# Fitting a nanobody to a helix-turn-helix protein

This site poses a problem of mixed chemistry: a few aliphatic side chains and a tyrosine lie among basic and acidic residues, so a binder has to cover nonpolar surface while accommodating charges of both signs. The target was a helix-turn-helix protein from Sphingobacteriaceae, possibly a single domain of it. All structures and outcomes here were computed, and none was measured in the lab.

Target sequence: MNETYRKEMQRIALRIRKVREYKNFSQEYLATKIGISQNAYSKIELGYSKITLDRLFHIAKLLDVDTYELLASKRH

Starting nanobody: QVQLVESGGGLVQAGGSLKVSCAASGRSIRNFILAWFRQAPGKEREFVSGIFSLRSIKYADSVKGRFTISRDNTKNTVSLQMDSLKPEDTAVYYCAAYDVLDLRPGGRGDFDYWGQGTQVTVSS

Backbone model:
């Protein structure tokens, strides 16, 4: 994956982690809800694995965050 | 992107109660860190209370047991109920907010959004 898209994926992954922590959800909880192992979920939050669109939508719904907010550039 | 407007300030006798509210517009604050600060004349702005996660609420020692912070995601507001007010609570009260999706290095108490403040005056 080229360097530009790697940074974008890492940003999205970190946002997922920050919202999960804000909600006091464990990685195990989310992994169970989306039907994957905790180890696989951890790699999503570290930016080590790609996220399918359906998985992104599922995580956003579970975290009660708009998918747009996860994807958006950092500006007002 | 987010505008914060405080209301509910006023003049109250010592021992009385007052509720200040902060209305947010532009975006939902459901995933924000939310806080109240206050500044008395000639003093530095000080932390009063904050909601740092869905289960983490903090209060300054000087207001513990007297003040209660709350939020209403449906109304997009954060409020501060102030009971047993003392003259030393006299200050301008500011609402502040930080979007947890805003990935800044450090992640400290720097809030991105501030209201204009509402005056609370407690008379003897």
């Amino acid at each position: 994956m080229n360097e530009t898209y790697r940074k974008e994926m890492q940003r999205i992954a970190l946002r997922i982690r920050k919202v999960r922590e804000y909600k006091n959800f464990s990685q195990e909880y989310l992994a169970t809800k989306i039907g994957i192992s905790q180890n696989a979920y951890s790699k999503i939050e570290l930016g080590y694995s790609k996220i399918t669109l359906d998985r992104l939508f599922h995580i956003a719904k579970l975290l009660d965050v708009d998918t747009y907010e996860l994807l958006a550039s950092k500006r007002h | 992107q987010v505008q914060l407007v405080e209301s509910g300030g006023g003049l109250v006798q010592a021992g009385g109660s007052l509720k200040v509210s902060c209305a947010a517009s532009g975006r939902s604050i459901r995933n924000f860190i939310l806080a109240w600060f206050r500044q008395a004349p000639g003093k530095e702005r000080e932390f009063v209370s904050g909601i740092f996660s869905l289960r983490s609420i903090k209060y300054a020692d000087s207001v513990k047991g007297r003040f209660t912070i709350s939020r209403d995601n449906t109304k997009n507001t954060v409020s501060l109920q102030m009971d047993s007010l003392k003259p030393e609570d006299t200050a301008v009260y500011y609402c502040a907010a930080y979007d947890v999706l805003d990935l800044r290095p450090g992640g400290r108490g720097d809030f991105d959004y501030w209201g204009q403040g509402t005056q609370v005056t407690v008379s003897s």

Numbering runs sequentially along each chain, without an antibody scheme. Each mutant was made by changing the working design, meaning the best nanobody up to that point.

## Leu54→Ala + Arg55→Ala

In CDR2, Leu54 lay against target Tyr22 and Lys23 and shared a backbone hydrogen bond with Tyr22. Arg55 touched target Asn24 and bonded to it through its own backbone. The double mutant ranked better and became the working design.

Ala54 kept the backbone bond and the Lys23 contact. Ala55 still touched Asn24, although the hydrogen bonds from binder positions 53 and 55 to that residue disappeared. The long side chains seem to have been unnecessary, but neither change can be credited alone.

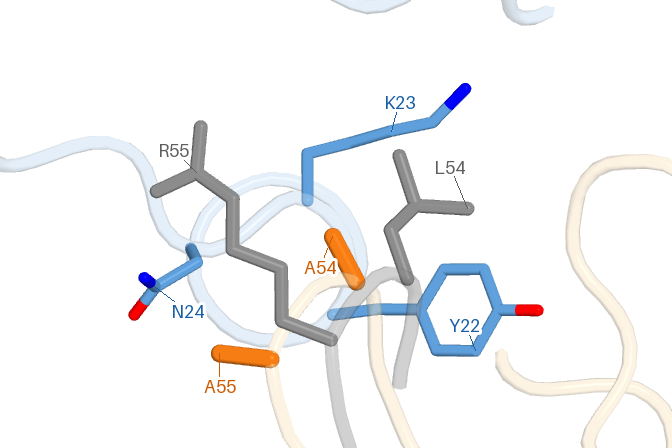
Leu54→Ala + Arg55→Ala beside target Tyr22, Lys23 and Asn24, with old side chains in gray, new ones in orange and target residues in blue. Each close-up shows one of several predicted models, with close polar atoms joined by dashes; some don't hold up in repeat predictions, and the text doesn't count them.

## Asp99→Ser

Asp99 in CDR3 had no consistent contact with the target. Serine left the ranking essentially unchanged and was not kept. It found no partner either, and a new contact between binder Leu101 and target Val65 brought no evident benefit.

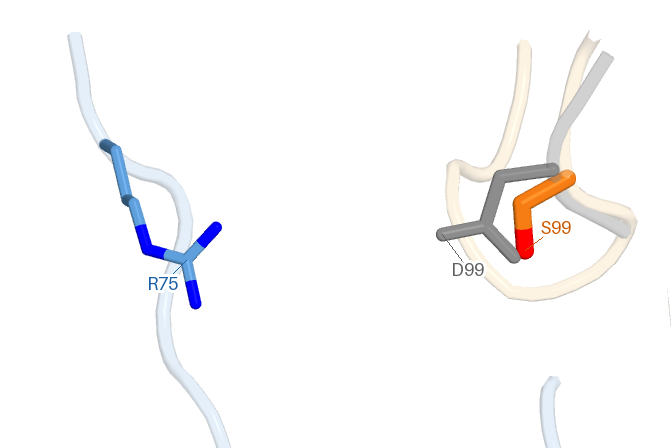
Asp99→Ser, shown with target Arg75.

## Arg27→Asp + Val100→Met

Arg27 in CDR1 formed a salt bridge with target Glu69 while sitting near target Arg75. Val100 in CDR3 nestled against target Lys18, Val19 and Tyr22. The calculation strongly disfavored this pair.

The mutant could not be placed reliably on the target. Aspartate may have repelled Glu69, or methionine may have crowded the valine's space.

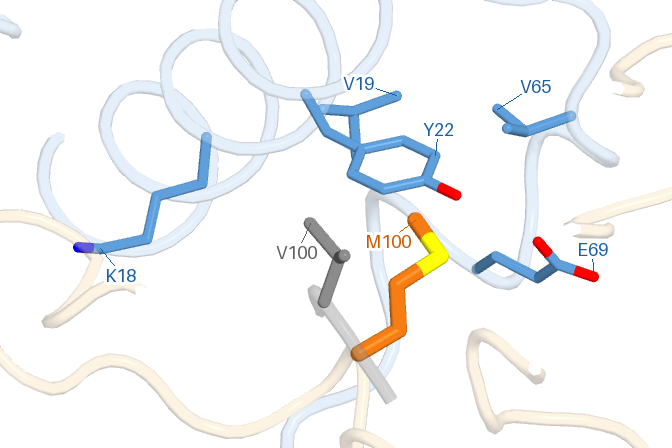
Val100→Met among target Lys18, Val19, Tyr22, Val65 and Glu69.

## Asp102→Trp

Asp102 in CDR3 only grazed target His76. The tryptophan mutant ranked about level and was set aside.

The indole reached target Arg15, Lys74 and Arg75, and binder Asp112 gained a salt bridge to Arg75. Meanwhile, binder Leu103 lost its contacts with target Arg11, Leu14 and Arg15, so the gains and losses may have cancelled.

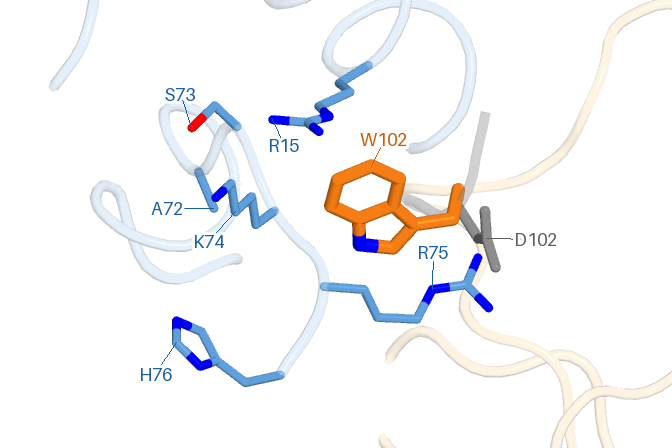
Asp102→Trp with target Arg15 and the stretch from Ala72 to His76.

## Ile33→Tyr

Ile33 in CDR1 rested against target Tyr22. Tyrosine here is expected to hurt binding badly.

The new ring still touched Tyr22, but the nanobody shifted. Binder Phe52 and Ser56 gained contacts, while Arg27 lost its salt bridge and Asn31 its hydrogen bonds. The extra bulk probably pushed CDR1 away from its polar partners.

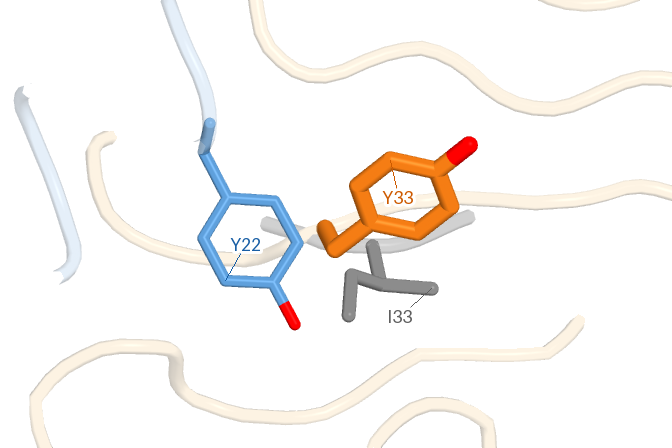
Ile33→Tyr next to target Tyr22.

## Tyr98→Arg

Tyr98 in CDR3 made no lasting contact with the target. Arginine was favored by the calculation and joined the working design. It had no regular target partner either, so the contacts do not explain the gain. An effect on loop shape is one possibility.

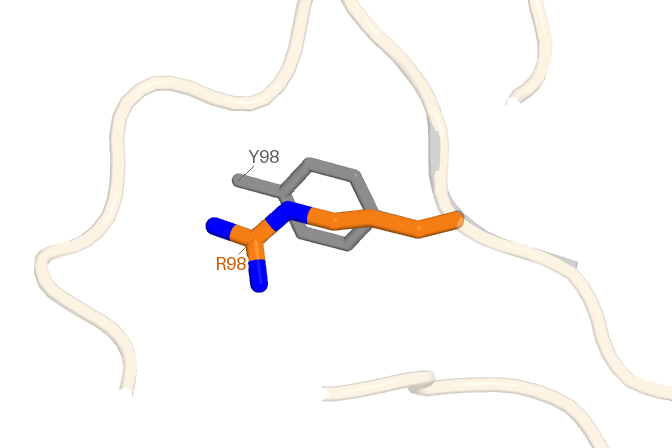
Tyr98→Arg, with no target residue near enough to be drawn.

## Asn31→Tyr + Leu101→Met

Asn31 in CDR1 hydrogen-bonded to target Lys23 and the backbone of Asp64. Leu101 in CDR3 touched target Arg15, Val19 and Glu69, with its backbone bonded to Arg15. Together the changes ranked worse.

Both new residues kept those interactions and added others, with Tyr31 reaching target Val19, Tyr22, Leu63 and Val65, and Met101 reaching Arg75. However, salt bridges from binder Arg27 to target Glu69 and from binder Arg30 to target Asp66 were lost, as was binder Val100's contact with Val19. One or both replacements may have displaced their neighbors.

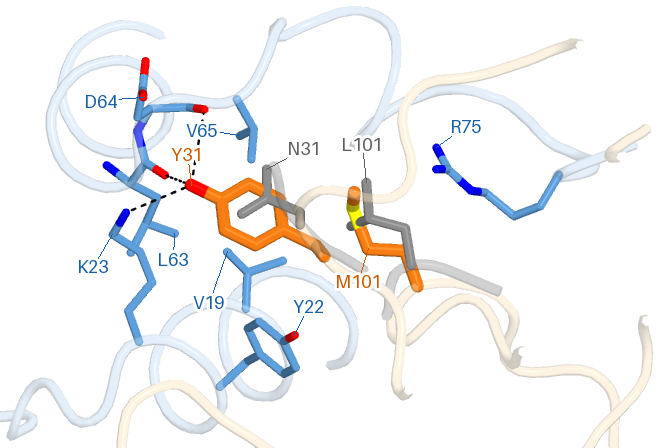
Asn31→Tyr + Leu101→Met with target Val19, Tyr22, Lys23, Leu63 to Val65, and Arg75.

## Ser53→Thr + Val100→Thr

Ser53 in CDR2 touched target Tyr22, and Val100 spanned target Lys18, Val19 and Tyr22. This mutant ranked far worse.

Both threonines touched Tyr22, but position 100 lost Lys18 and Val19. Threonine has nearly valine's shape, so its hydroxyl may have been unwelcome on that nonpolar patch. The added methyl at position 53 could also have contributed.

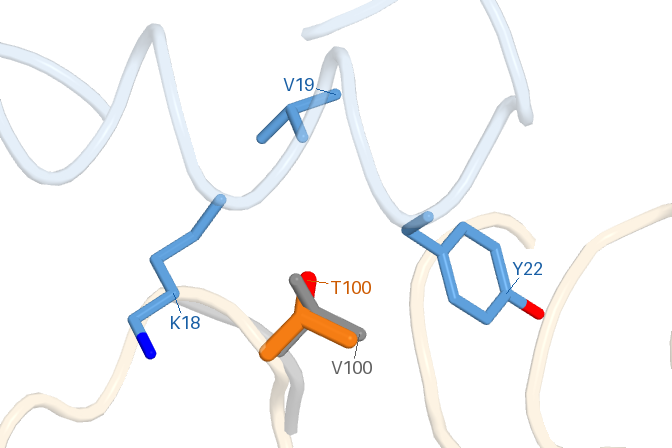
Val100→Thr beside target Lys18, Val19 and Tyr22.

## Leu103→Phe

Leu103 in CDR3 lay along a target helix at Arg11, Leu14 and Arg15. Phenylalanine was disfavored.

The ring kept Leu14 but traded the arginines for Lys18, and binder Leu101 lost its backbone bond to Arg15. A flat, rigid ring probably fitted this surface less well than branched leucine.

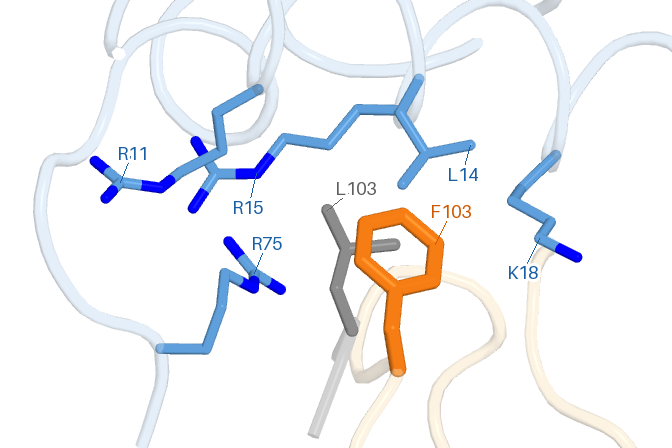
Leu103→Phe with target Arg11, Leu14, Arg15 and Lys18.

## Leu101→Ile

Leu101 contacted target Arg15, Val19 and Glu69. Its isomer made no appreciable difference to the ranking, and leucine stayed.

Ile101 still touched Arg15 and Glu69, but gave up Val19 and the backbone bond to Arg15. That suggests the same bond's loss was not enough to explain the Leu103→Phe result.

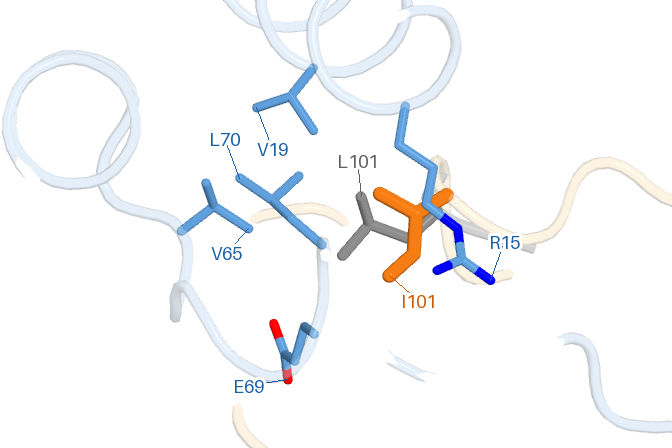
Leu101→Ile among target Arg15, Val19, Val65, Glu69 and Leu70.

## Arg30→Tyr

Arg30 in CDR1 formed salt bridges with Asp64 and Asp66 in a target loop and hydrogen-bonded to the Asp64 backbone. With tyrosine, the design ranked far worse.

Tyr30 leaned on target Lys23 and Asp64 but made none of those polar interactions, and binder Asn31 also lost its bond to Asp64. A neutral ring apparently could not replace a positive charge facing the carboxylates.

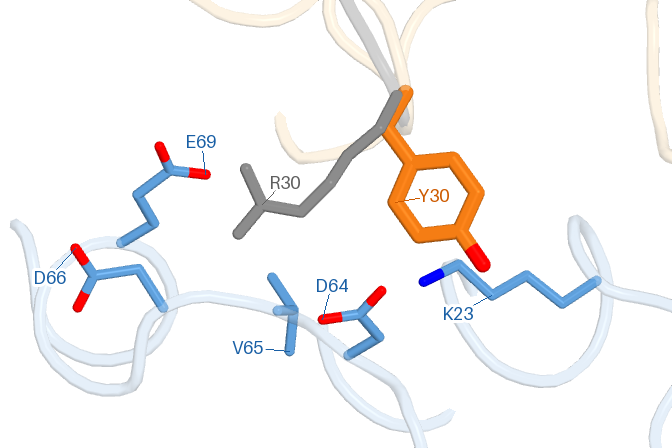
Arg30→Tyr near target Lys23, Asp64 and Asp66.

## Ser53→Pro + Leu103→Tyr

Ser53 sat against target Tyr22, and Leu103 against target Arg11, Leu14 and Arg15. The combination is expected to hurt severely.

No dependable binding arrangement emerged, leaving no contacts to interpret. Proline may have distorted CDR2, and tyrosine may have shared phenylalanine's difficulty at position 103.

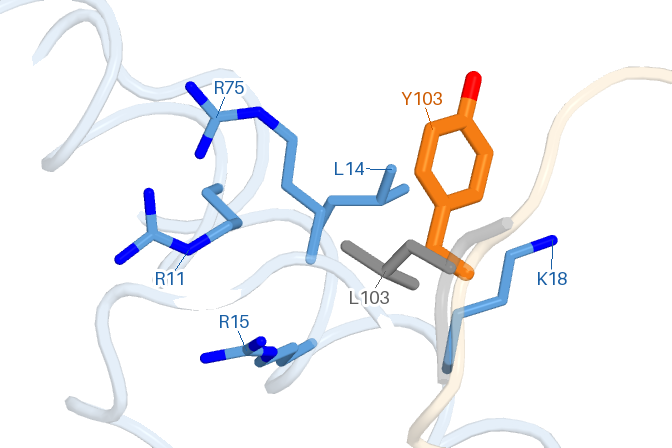
Leu103→Tyr, laid onto the earlier design's pose, with target Arg11, Leu14, Arg15 and Lys18.

## Arg30→His

This change again replaced the arginine that paired with target Asp64 and Asp66. Histidine was strongly disfavored.

His30 kept both the contact with Asp64 and the bond to its backbone, but lacked the salt bridges. Since histidine is shorter and mostly neutral, this points, as tyrosine did, to a need for charge and reach.

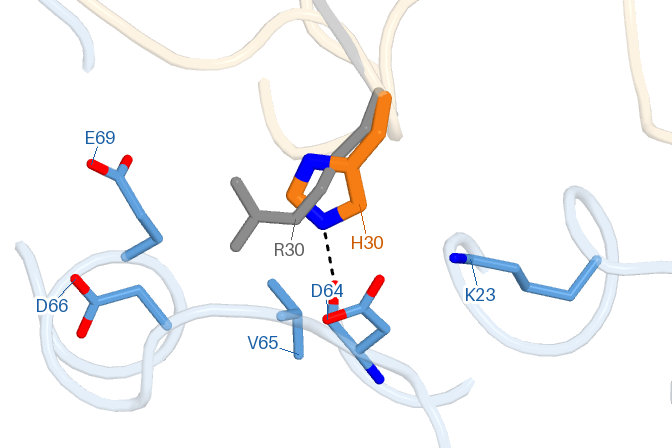
Arg30→His near target Lys23, Asp64 and Asp66.

## Ser53→Phe

Ser53's only partner was target Tyr22. Phenylalanine ranked far worse.

The ring touched target Lys18, Glu21 and Tyr22, while binder Ala54 and Ala55 formed new backbone bonds and lost their respective contacts with target Lys23 and Asn24. Bulk seems to have moved CDR2 out of register. A tight space would also fit the threonine and proline mutants, although each carried a second change.

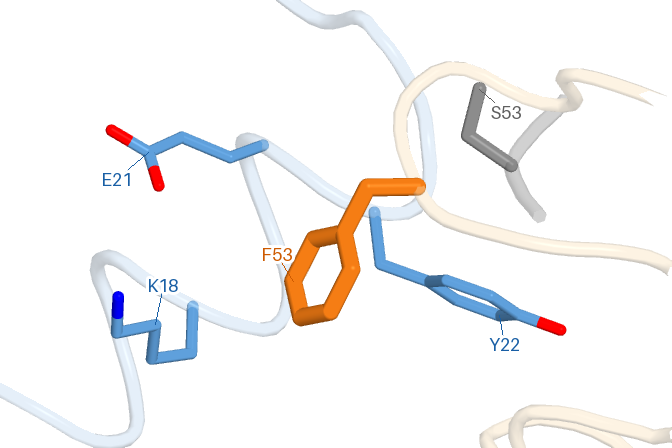
Ser53→Phe with target Lys18, Glu21 and Tyr22.

## Phe32→Ile

Phe32 in CDR1 used its backbone to hydrogen-bond to target Tyr22. The calculation disfavored isoleucine.

The bond survived, and the contacts offer no clear explanation. Target Arg75 gained a salt bridge with binder Asp99 but also lay close to the like-charged binder Arg27. The phenyl ring may have supported CDR1 from within.

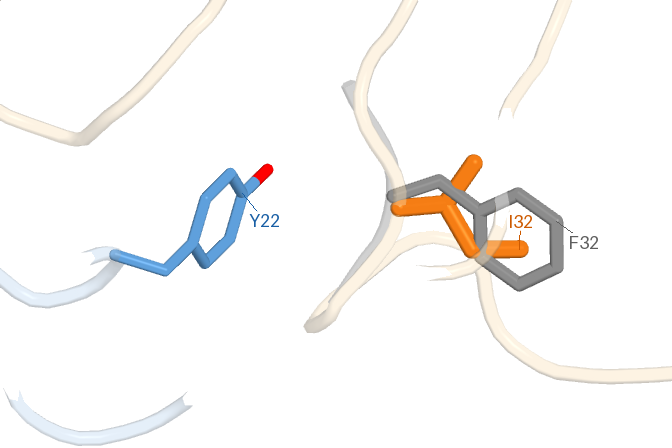
Phe32→Ile next to target Tyr22.

## Asp99→Ser with Arg98 present

Asp99 still lacked a regular target partner in the working design, which by now carried Arg98. This time serine ranked better, and it was carried forward.

Ser99 touched target His76, and binder Asp102 and Arg104 came against target Arg75, despite the two arginines' like charges. Only position 98 distinguished this mutant from the earlier Ser99 one, so Arg98 may have altered how CDR3 could meet the target's C-terminal tail.

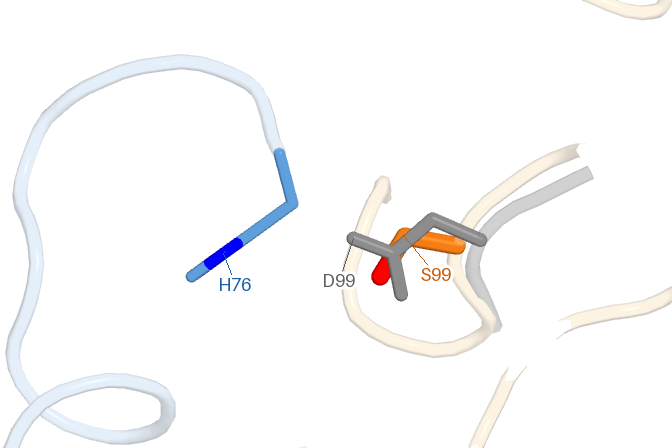
Asp99→Ser, shown with target His76.

## Arg27→Lys

Arg27 now touched and hydrogen-bonded to target His76, besides pairing with Glu69. Lysine ranked about the same and was not adopted. It only brushed those residues, which suggests that arginine's particular bonds were dispensable, at least while the positive charge remained.

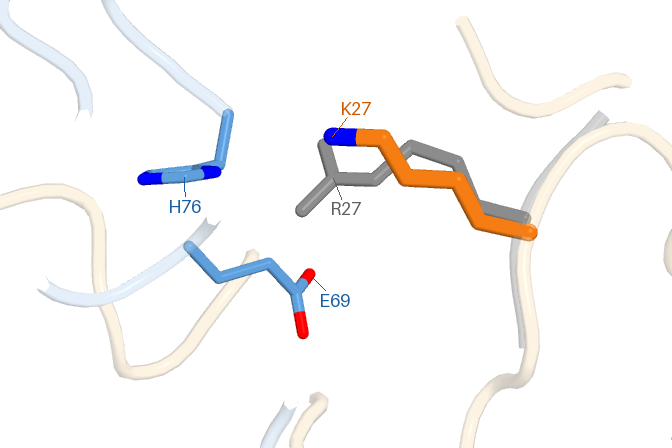
Arg27→Lys near target Glu69 and His76.

## Arg27→Pro + Arg30→His

Arg27 engaged target Glu69 and His76, and Arg30 engaged target Asp64 and Asp66. Replacing both is expected to hurt greatly.

Pro27 made no persistent contact, His30 retained only the bond to the Asp64 backbone, and binder Ser99 lost His76. Histidine alone had already been strongly disfavored, so proline's share is unknown.

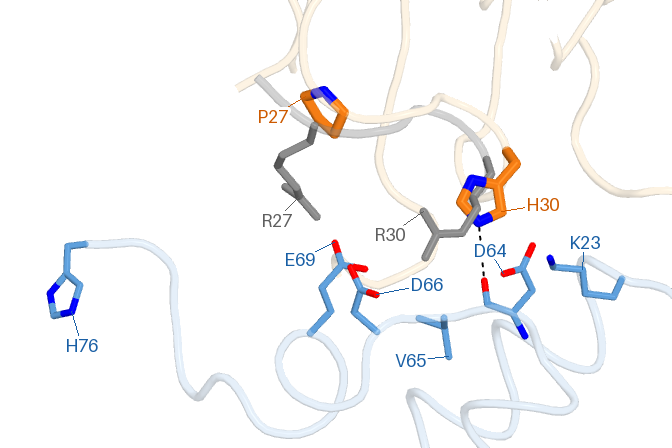
Arg27→Pro + Arg30→His with target Asp64, Asp66, Glu69 and His76.

## The final design: Leu54→Ala + Arg55→Ala + Tyr98→Arg + Asp99→Ser

The best design overall ranked far better than the starting nanobody, and its interface was predicted with confidence.

Final sequence: QVQLVESGGGLVQAGGSLKVSCAASGRSIRNFILAWFRQAPGKEREFVSGIFSAASIKYADSVKGRFTISRDNTKNTVSLQMDSLKPEDTAVYYCAARSVLDLRPGGRGDFDYWGQGTQVTVSS

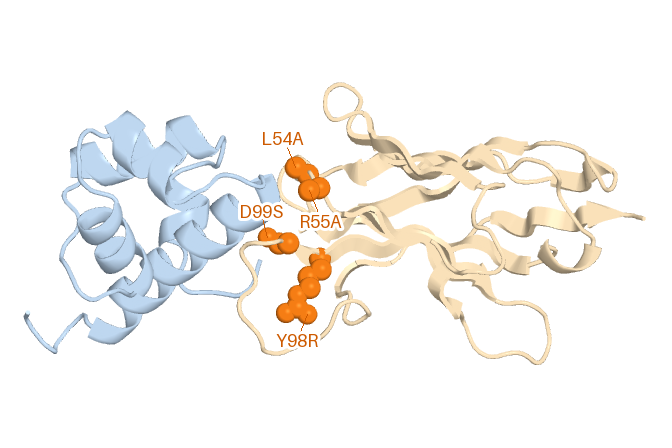
The final complex, with the target in pale blue, the binder in pale orange and side chains that differ from the start as orange spheres.

## What this target wants from a binder

The predictions favor a long, positive side chain at binder position 30, facing target Asp64 and Asp66, with Asn31 hydrogen-bonding beside it. Around target Tyr22, they favor compact CDR2 residues (Ser53, Ala54 and Ala55) and retaining Phe32 and Ile33 in CDR1. Along the target helix from Arg11 to Tyr22, they favor aliphatic CDR3 residues: leucine or isoleucine at 101, leucine at 103 and probably valine at 100, which was never changed alone. Arg98 is expected to help, as is Ser99 in its company, while position 27 accepted arginine or lysine.

The calculations argue against removing the charge at binder position 30 and against aromatic rings at 33, 53 or 103. Bulky replacements that reached more of the target repeatedly cost contacts elsewhere, with no gain in predicted binding.